User: My target is a PqqD family protein from Streptomyces, and my binder is an 85-residue minibinder.

Target: MPLLQLTERTAFDPADGAGILLGGSQGDYFELNPVATLMLQAALRYDTAEEAVSHLRERIDASEDTLREGLADLTAQLAEKRLAEPGRTPTSSS

Starting design: SSKSLEELKKEMRELKKGFKELVKELRKRRDSASPEQKEIYEDYIKRLKAMIRISELNFPKAQLEFFVENYKEVYKMIKEFLKNQ

This is the structural model for those sequences.
Amino acid sequence: MPLLQLTERTAFDPADGAGILLGGSQGDYFELNPVATLMLQAALRYDTAEEAVSHLRERIDASEDTLREGLADLTAQLAEKRLAEPGRTPTSSS
Amino acid sequence: SSKSLEELKKEMRELKKGFKELVKELRKRRDSASPEQKEIYEDYIKRLKAMIRISELNFPKAQLEFFVENYKEVYKMIKEFLKNQ
Repeated sequence: MPLLQLTERTAFDPADGAGILLGGSQGDYFELNPVATLMLQAALRYDTAEEAVSHLRERIDASEDTLREGLADLTAQLAEKRLAEPGRTPTSSS
Repeated sequence: SSKSLEELKKEMRELKKGFKELVKELRKRRDSASPEQKEIYEDYIKRLKAMIRISELNFPKAQLEFFVENYKEVYKMIKEFLKNQ
């Protein structure tokens, strides 16, 4: 179970590093900067924050704490816009 | 749902072609528009280009059904906007 799942009315295209989200009740359009694009890709792929951060550290020059905060912020923003949800049943507390 | 996945894919391809034609028309109108209207044209162009990119993804049937209907509504809205200029 990945950290995030897109809602069924949301589409994401990572394109050439500047991602696009299309979704919500009215098909709203959102542009992502390259860092946010990488973070979303990791959140959709990995089951734990530890795995996602480990992957992101190979591509982004930032501390683990900064990446965790960025993932949490991205998660909160996408949930608020009803574009994504946290994974259904996380099994890891760390 | 009443439509097949292949029928929905065909509709999406036709919508993609229609969106490309709308982008051309919007660019033409933007080039001669006032600064305030240029912003409106630019916003529509950006949205259509994003929707064209998204249209190339593979979707489950139910999700594709939703996007086809949303794309039809956007197409109609922008055609109406252009008609009223």

How does the binder sit?

Model: All structures and binding effects here are computed from modelled interfaces, not measured. The binder's second helix lays Ala50, Met51 and Ile54 across the target's strand residues Ala11, Ile20, Leu22 and Tyr29. Binder Arg53 forms a salt bridge with target Asp13, and binder Arg47 hydrogen-bonds to the target's loop backbone at Gln26 and Gly27. On the third helix, Phe67 and Tyr71 cover target Leu22, while Gln63 and Phe66 meet the target loop around Arg9.

User: What happens with phenylalanine in place of Ile54?

Model: This mutant is a poorer predicted binder. Ile54 fits against target Ala11, Asp13 and Leu22, whereas the mutant cannot be placed reliably. The ring may be too bulky there.

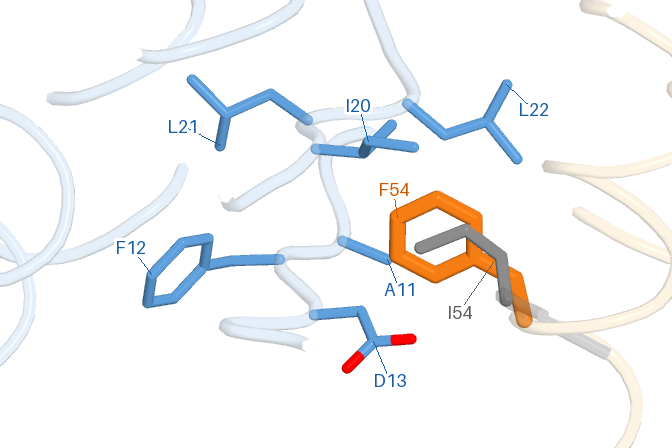
Phenylalanine (orange) in place of Ile54 (gray), with target residues in blue, including Ala11, Asp13 and Leu22. The close-ups each come from a single predicted structure, whose polar contacts are dashed; the text follows the consensus of the predictions, so the two can differ.

User: And tryptophan in place of Lys46, isoleucine in place of Phe67 and histidine in place of Asn70?

Model: Together they are expected to reduce affinity. Lys46 and Asn70 only graze the target, but Phe67 rests on its Thr10, Ala11 and Leu22. Losing that ring could matter, though the mutant's placement is uncertain and no mutation is isolated.

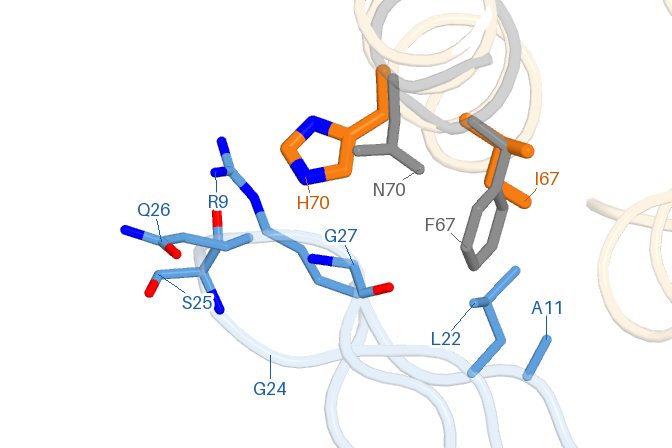
Isoleucine in place of Phe67 and histidine in place of Asn70, overlaid on the earlier pose near target Ala11, Leu22 and Gly27.

User: Isoleucine in place of Asn70?

Model: The modelled interface improves, and this becomes the working design. Asparagine brushes target Gln26 and Gly27; isoleucine brushes Gly24, Ser25 and Gly27. Such light contacts leave the gain unexplained.

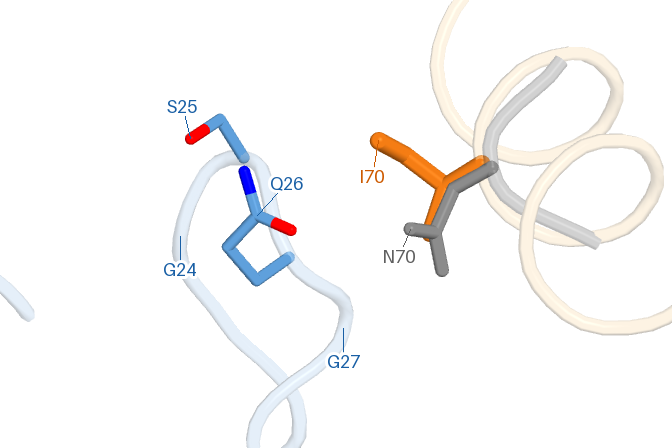
Isoleucine in place of Asn70, beside target Gly24 through Gly27.

User: Glutamate in place of Leu57?

Model: It is predicted to impair binding. Leu57, in a binder loop, lightly touches target Phe12 and Asp13. No dependable arrangement emerges with glutamate, perhaps because that aspartate repels it.

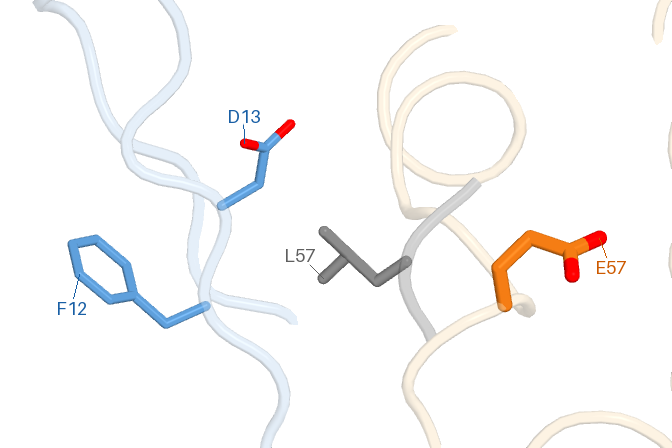
Glutamate in place of Leu57, overlaid on the earlier pose near target Phe12 and Asp13.

User: Arginine in place of Asp43?

Model: Predicted binding is about the same, so the mutation is not kept. Neither side chain engages the target steadily from this second-helix position.

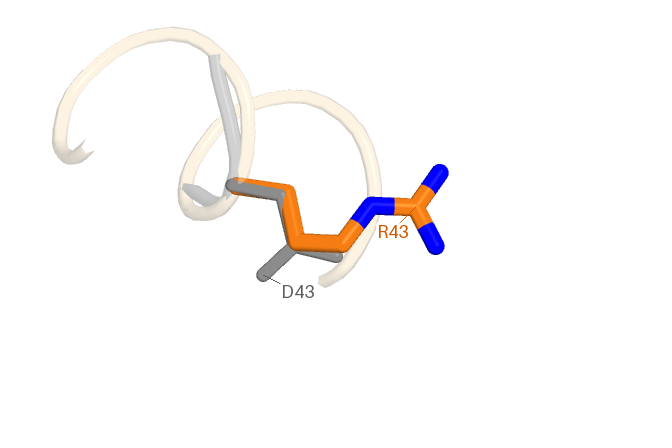
Arginine in place of Asp43, with the old binder overlaid on the new pose and no target residue close enough to draw.

User: What about arginine in place of Asp43 together with leucine in place of Arg47?

Model: The pair is expected to enhance affinity, and both join the working design. Position 47 trades a hydrogen bond to target Gln26 for packing on target Ile20, while still touching Tyr29. The binder shifts, its Arg43 forms a salt bridge with target Glu31, and its Gln63 loses a hydrogen bond to target Thr10. Since Arg43 alone changes little, leucine plausibly settles the helix where that bridge can form.

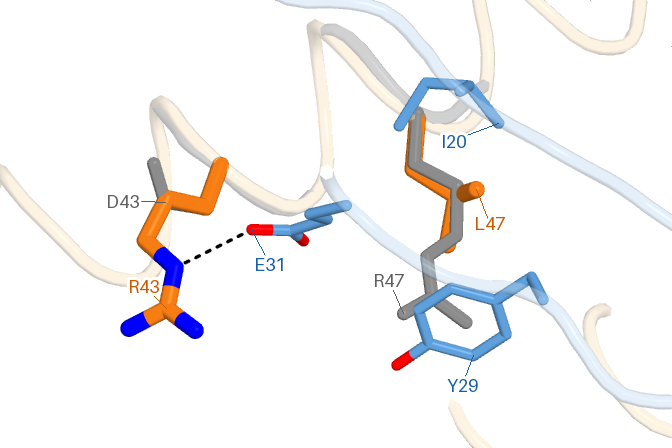
Leucine in place of Arg47 and arginine in place of Asp43 near target Ile20, Tyr29 and Glu31, with the old binder overlaid on the new pose.

User: Alanine in place of Gly18, arginine in place of Leu47 and arginine in place of Phe66?

Model: The modelled interface deteriorates sharply, with no trustworthy placement. Gly18, on the first helix, has no lasting target contact, but Leu47 covers target Ile20 and Tyr29, and Phe66 lies against target Arg9, Gly23 and Gly27. Putting charges at both packing sites is a likely cause.

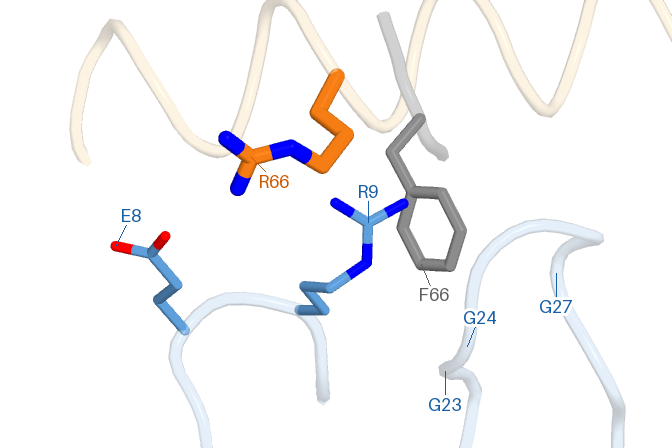
Arginine in place of Phe66, near target Arg9, Gly23 and Gly27.

User: Arginine in place of Lys46, valine in place of Ile54 and glutamate in place of Met77?

Model: This mutant is a poorer predicted binder. Arg46 gains a salt bridge to target Glu31, and Glu77 hydrogen-bonds to target Tyr29, where methionine packs. The smaller valine keeps target Leu22 but loses Ala11 and Asp13, which may outweigh those additions.

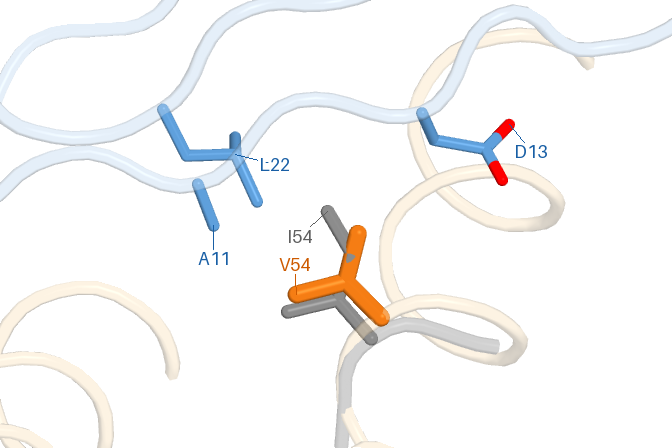
Valine in place of Ile54, near target Ala11, Asp13 and Leu22.

User: Asparagine in place of Phe66?

Model: It is expected to reduce affinity greatly. The mutant finds no convincing fit, suggesting that a small polar amide cannot replace the ring against target Arg9, Gly23 and Gly27.

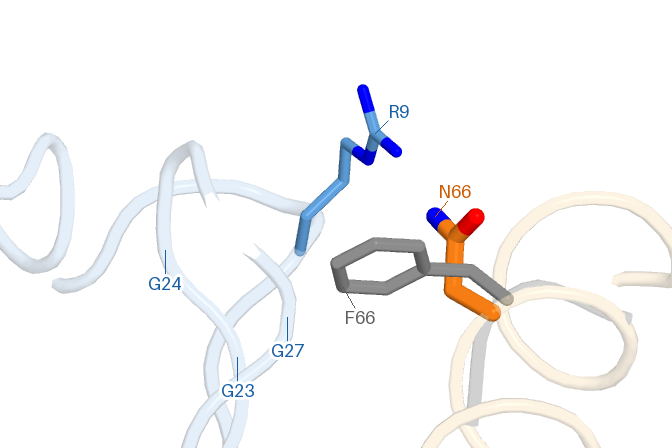
Asparagine in place of Phe66, overlaid on the earlier pose near target Arg9, Gly23 and Gly27.

User: Threonine in place of Ala50?

Model: This is predicted to impair binding severely. Alanine's methyl group sits against target Asp13 and Ile20, and with threonine the binder's position becomes uncertain. There is probably too little room for a branched side chain.

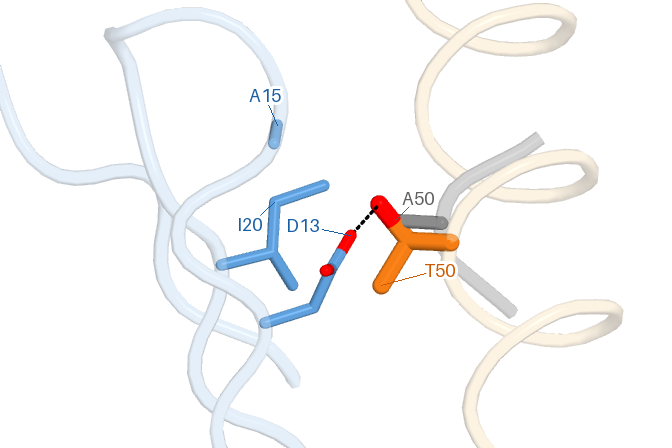
Threonine in place of Ala50, near target Asp13, Ala15 and Ile20.

User: Lysine in place of Glu73?

Model: This is a far better predicted binder and becomes the working design. Glutamate has no stable contact from this third-helix position, whereas lysine hydrogen-bonds to the backbone of target Gly27. Its amine can donate to a carbonyl oxygen, as a carboxylate cannot. Binder Ile70 also gains packing on target Leu22.

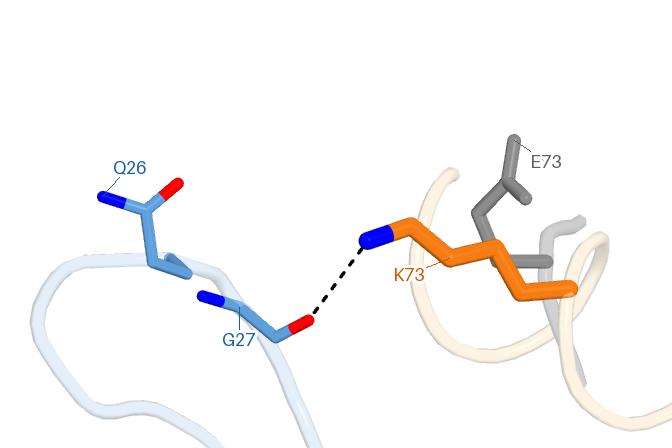
Lysine in place of Glu73, beside target Gln26 and Gly27.

User: And glutamine in place of Lys73?

Model: The modelled interface deteriorates. Glutamine merely skims target Gly27, and binder Ile70 loses target Leu22. The hydrogen bond seems to need lysine's reach or charge.

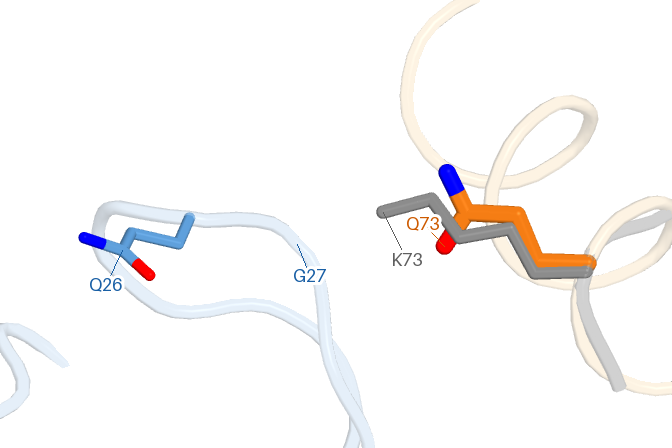
Glutamine in place of Lys73, beside target Gln26 and Gly27.

User: Arginine in place of Lys46, by itself?

Model: Expected affinity is essentially unchanged, so lysine stays. Both residues only graze target Asp16, and the earlier bridge to target Glu31 does not appear.

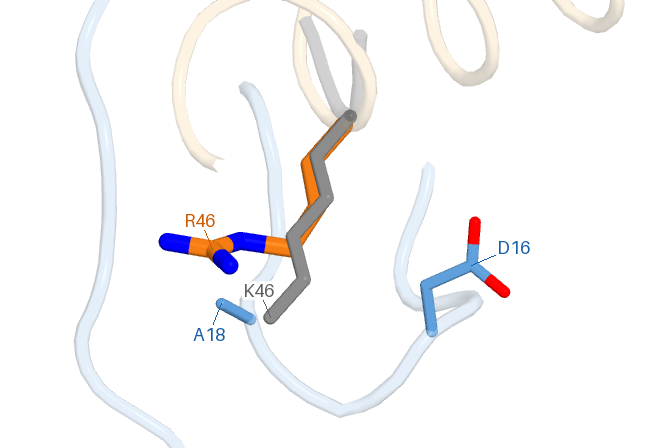
Arginine in place of Lys46, near target Asp16 and Ala18.

User: Serine in place of Phe66?

Model: It is predicted to impair binding. Serine makes no persistent contact, giving up the packing on target Arg9, Gly23 and Gly27. Glycines leave backbone exposed, which probably suits a broad ring.

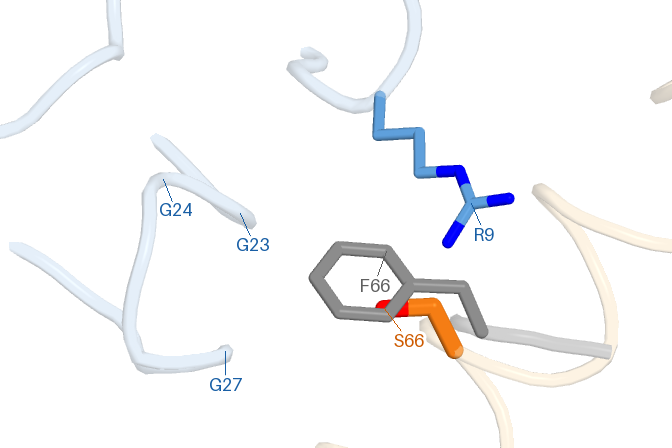
Serine in place of Phe66, near target Arg9, Gly23 and Gly27.

User: Aspartate in place of Arg43, tyrosine in place of Phe66 and glutamate in place of Met77?

Model: This is a far poorer predicted binder. Tyrosine keeps the ring's packing and adds hydrogen bonds to the target backbone at Gly24 and Gly27. Glu77 bonds to target Tyr29, and binder Lys49 gains a bridge to target Asp16. However, Asp43 replaces the bridge to target Glu31 with a like charge, the likeliest cause, though it is not isolated.

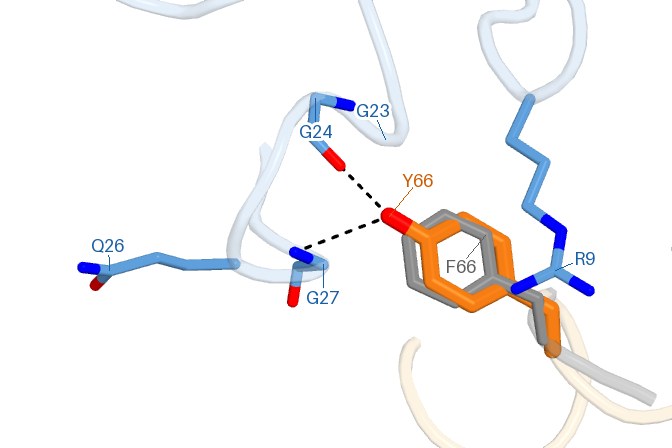
Tyrosine in place of Phe66, near target Arg9, Gly24 and Gly27.

User: Alanine in place of Gly18, valine in place of Gln63 and glutamate in place of Met77?

Model: These are predicted to improve binding, and all are kept. Valine packs on target Arg9, replacing glutamine's packing and backbone hydrogen bond at target Glu8. Glu77 retains packing on target Tyr29 and adds a hydrogen bond, while binder Ile70 loses target Leu22. Ala18 makes no steady contact but may stabilize its helix. No single mutation can take the credit.

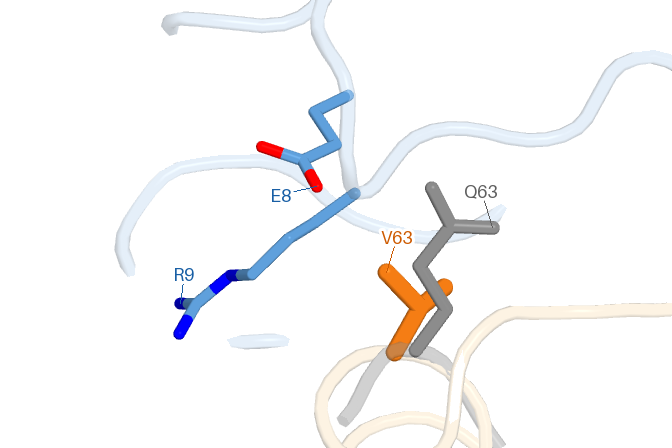
Valine in place of Gln63, beside target Glu8 and Arg9.

User: Which design is best overall?

Model: The working design, carrying Ala18, Arg43, Leu47, Val63, Ile70, Lys73 and Glu77. It is a far better predicted binder than the start, with a confidently modelled interface.

Final design: SSKSLEELKKEMRELKKAFKELVKELRKRRDSASPEQKEIYERYIKLLKAMIRISELNFPKAVLEFFVEIYKKVYKEIKEFLKNQ

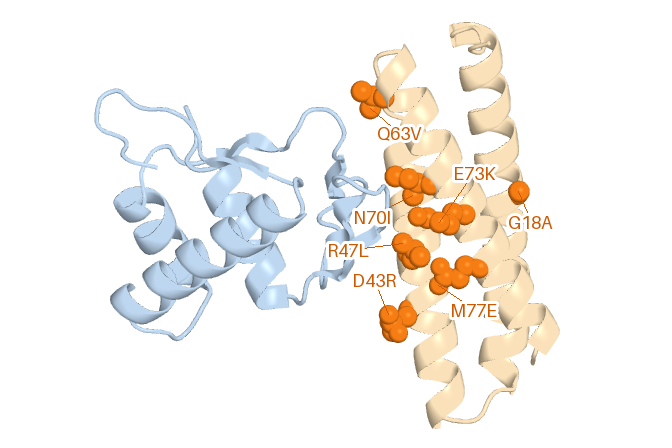
The final complex, with the target pale blue, the binder pale orange and side chains that differ from the start as orange spheres.

User: What does this target want from a binder?

Model: The predictions favor a closely fitted nonpolar core over target Ala11, Ile20, Leu22 and Tyr29, supplied by binder Leu47, Met51, Ile54, Phe67, Tyr71 and Val74, with a small alanine at 50. Against the target's loops, they favor phenylalanine at binder position 66, isoleucine at 70 and a lysine at 73 that reaches the backbone of target Gly27.

Around that core, binder Arg43 and Arg53 pair with target Glu31 and Asp13. Binder Val63 and Glu77 are supported only in combination.

The predictions argue against extra bulk at binder positions 50 and 54, small polar residues at 66, and acidic side chains near target Asp13 or Glu31. Added hydrogen bonds do not appear to rescue a design that also loses core packing or brings like charges together.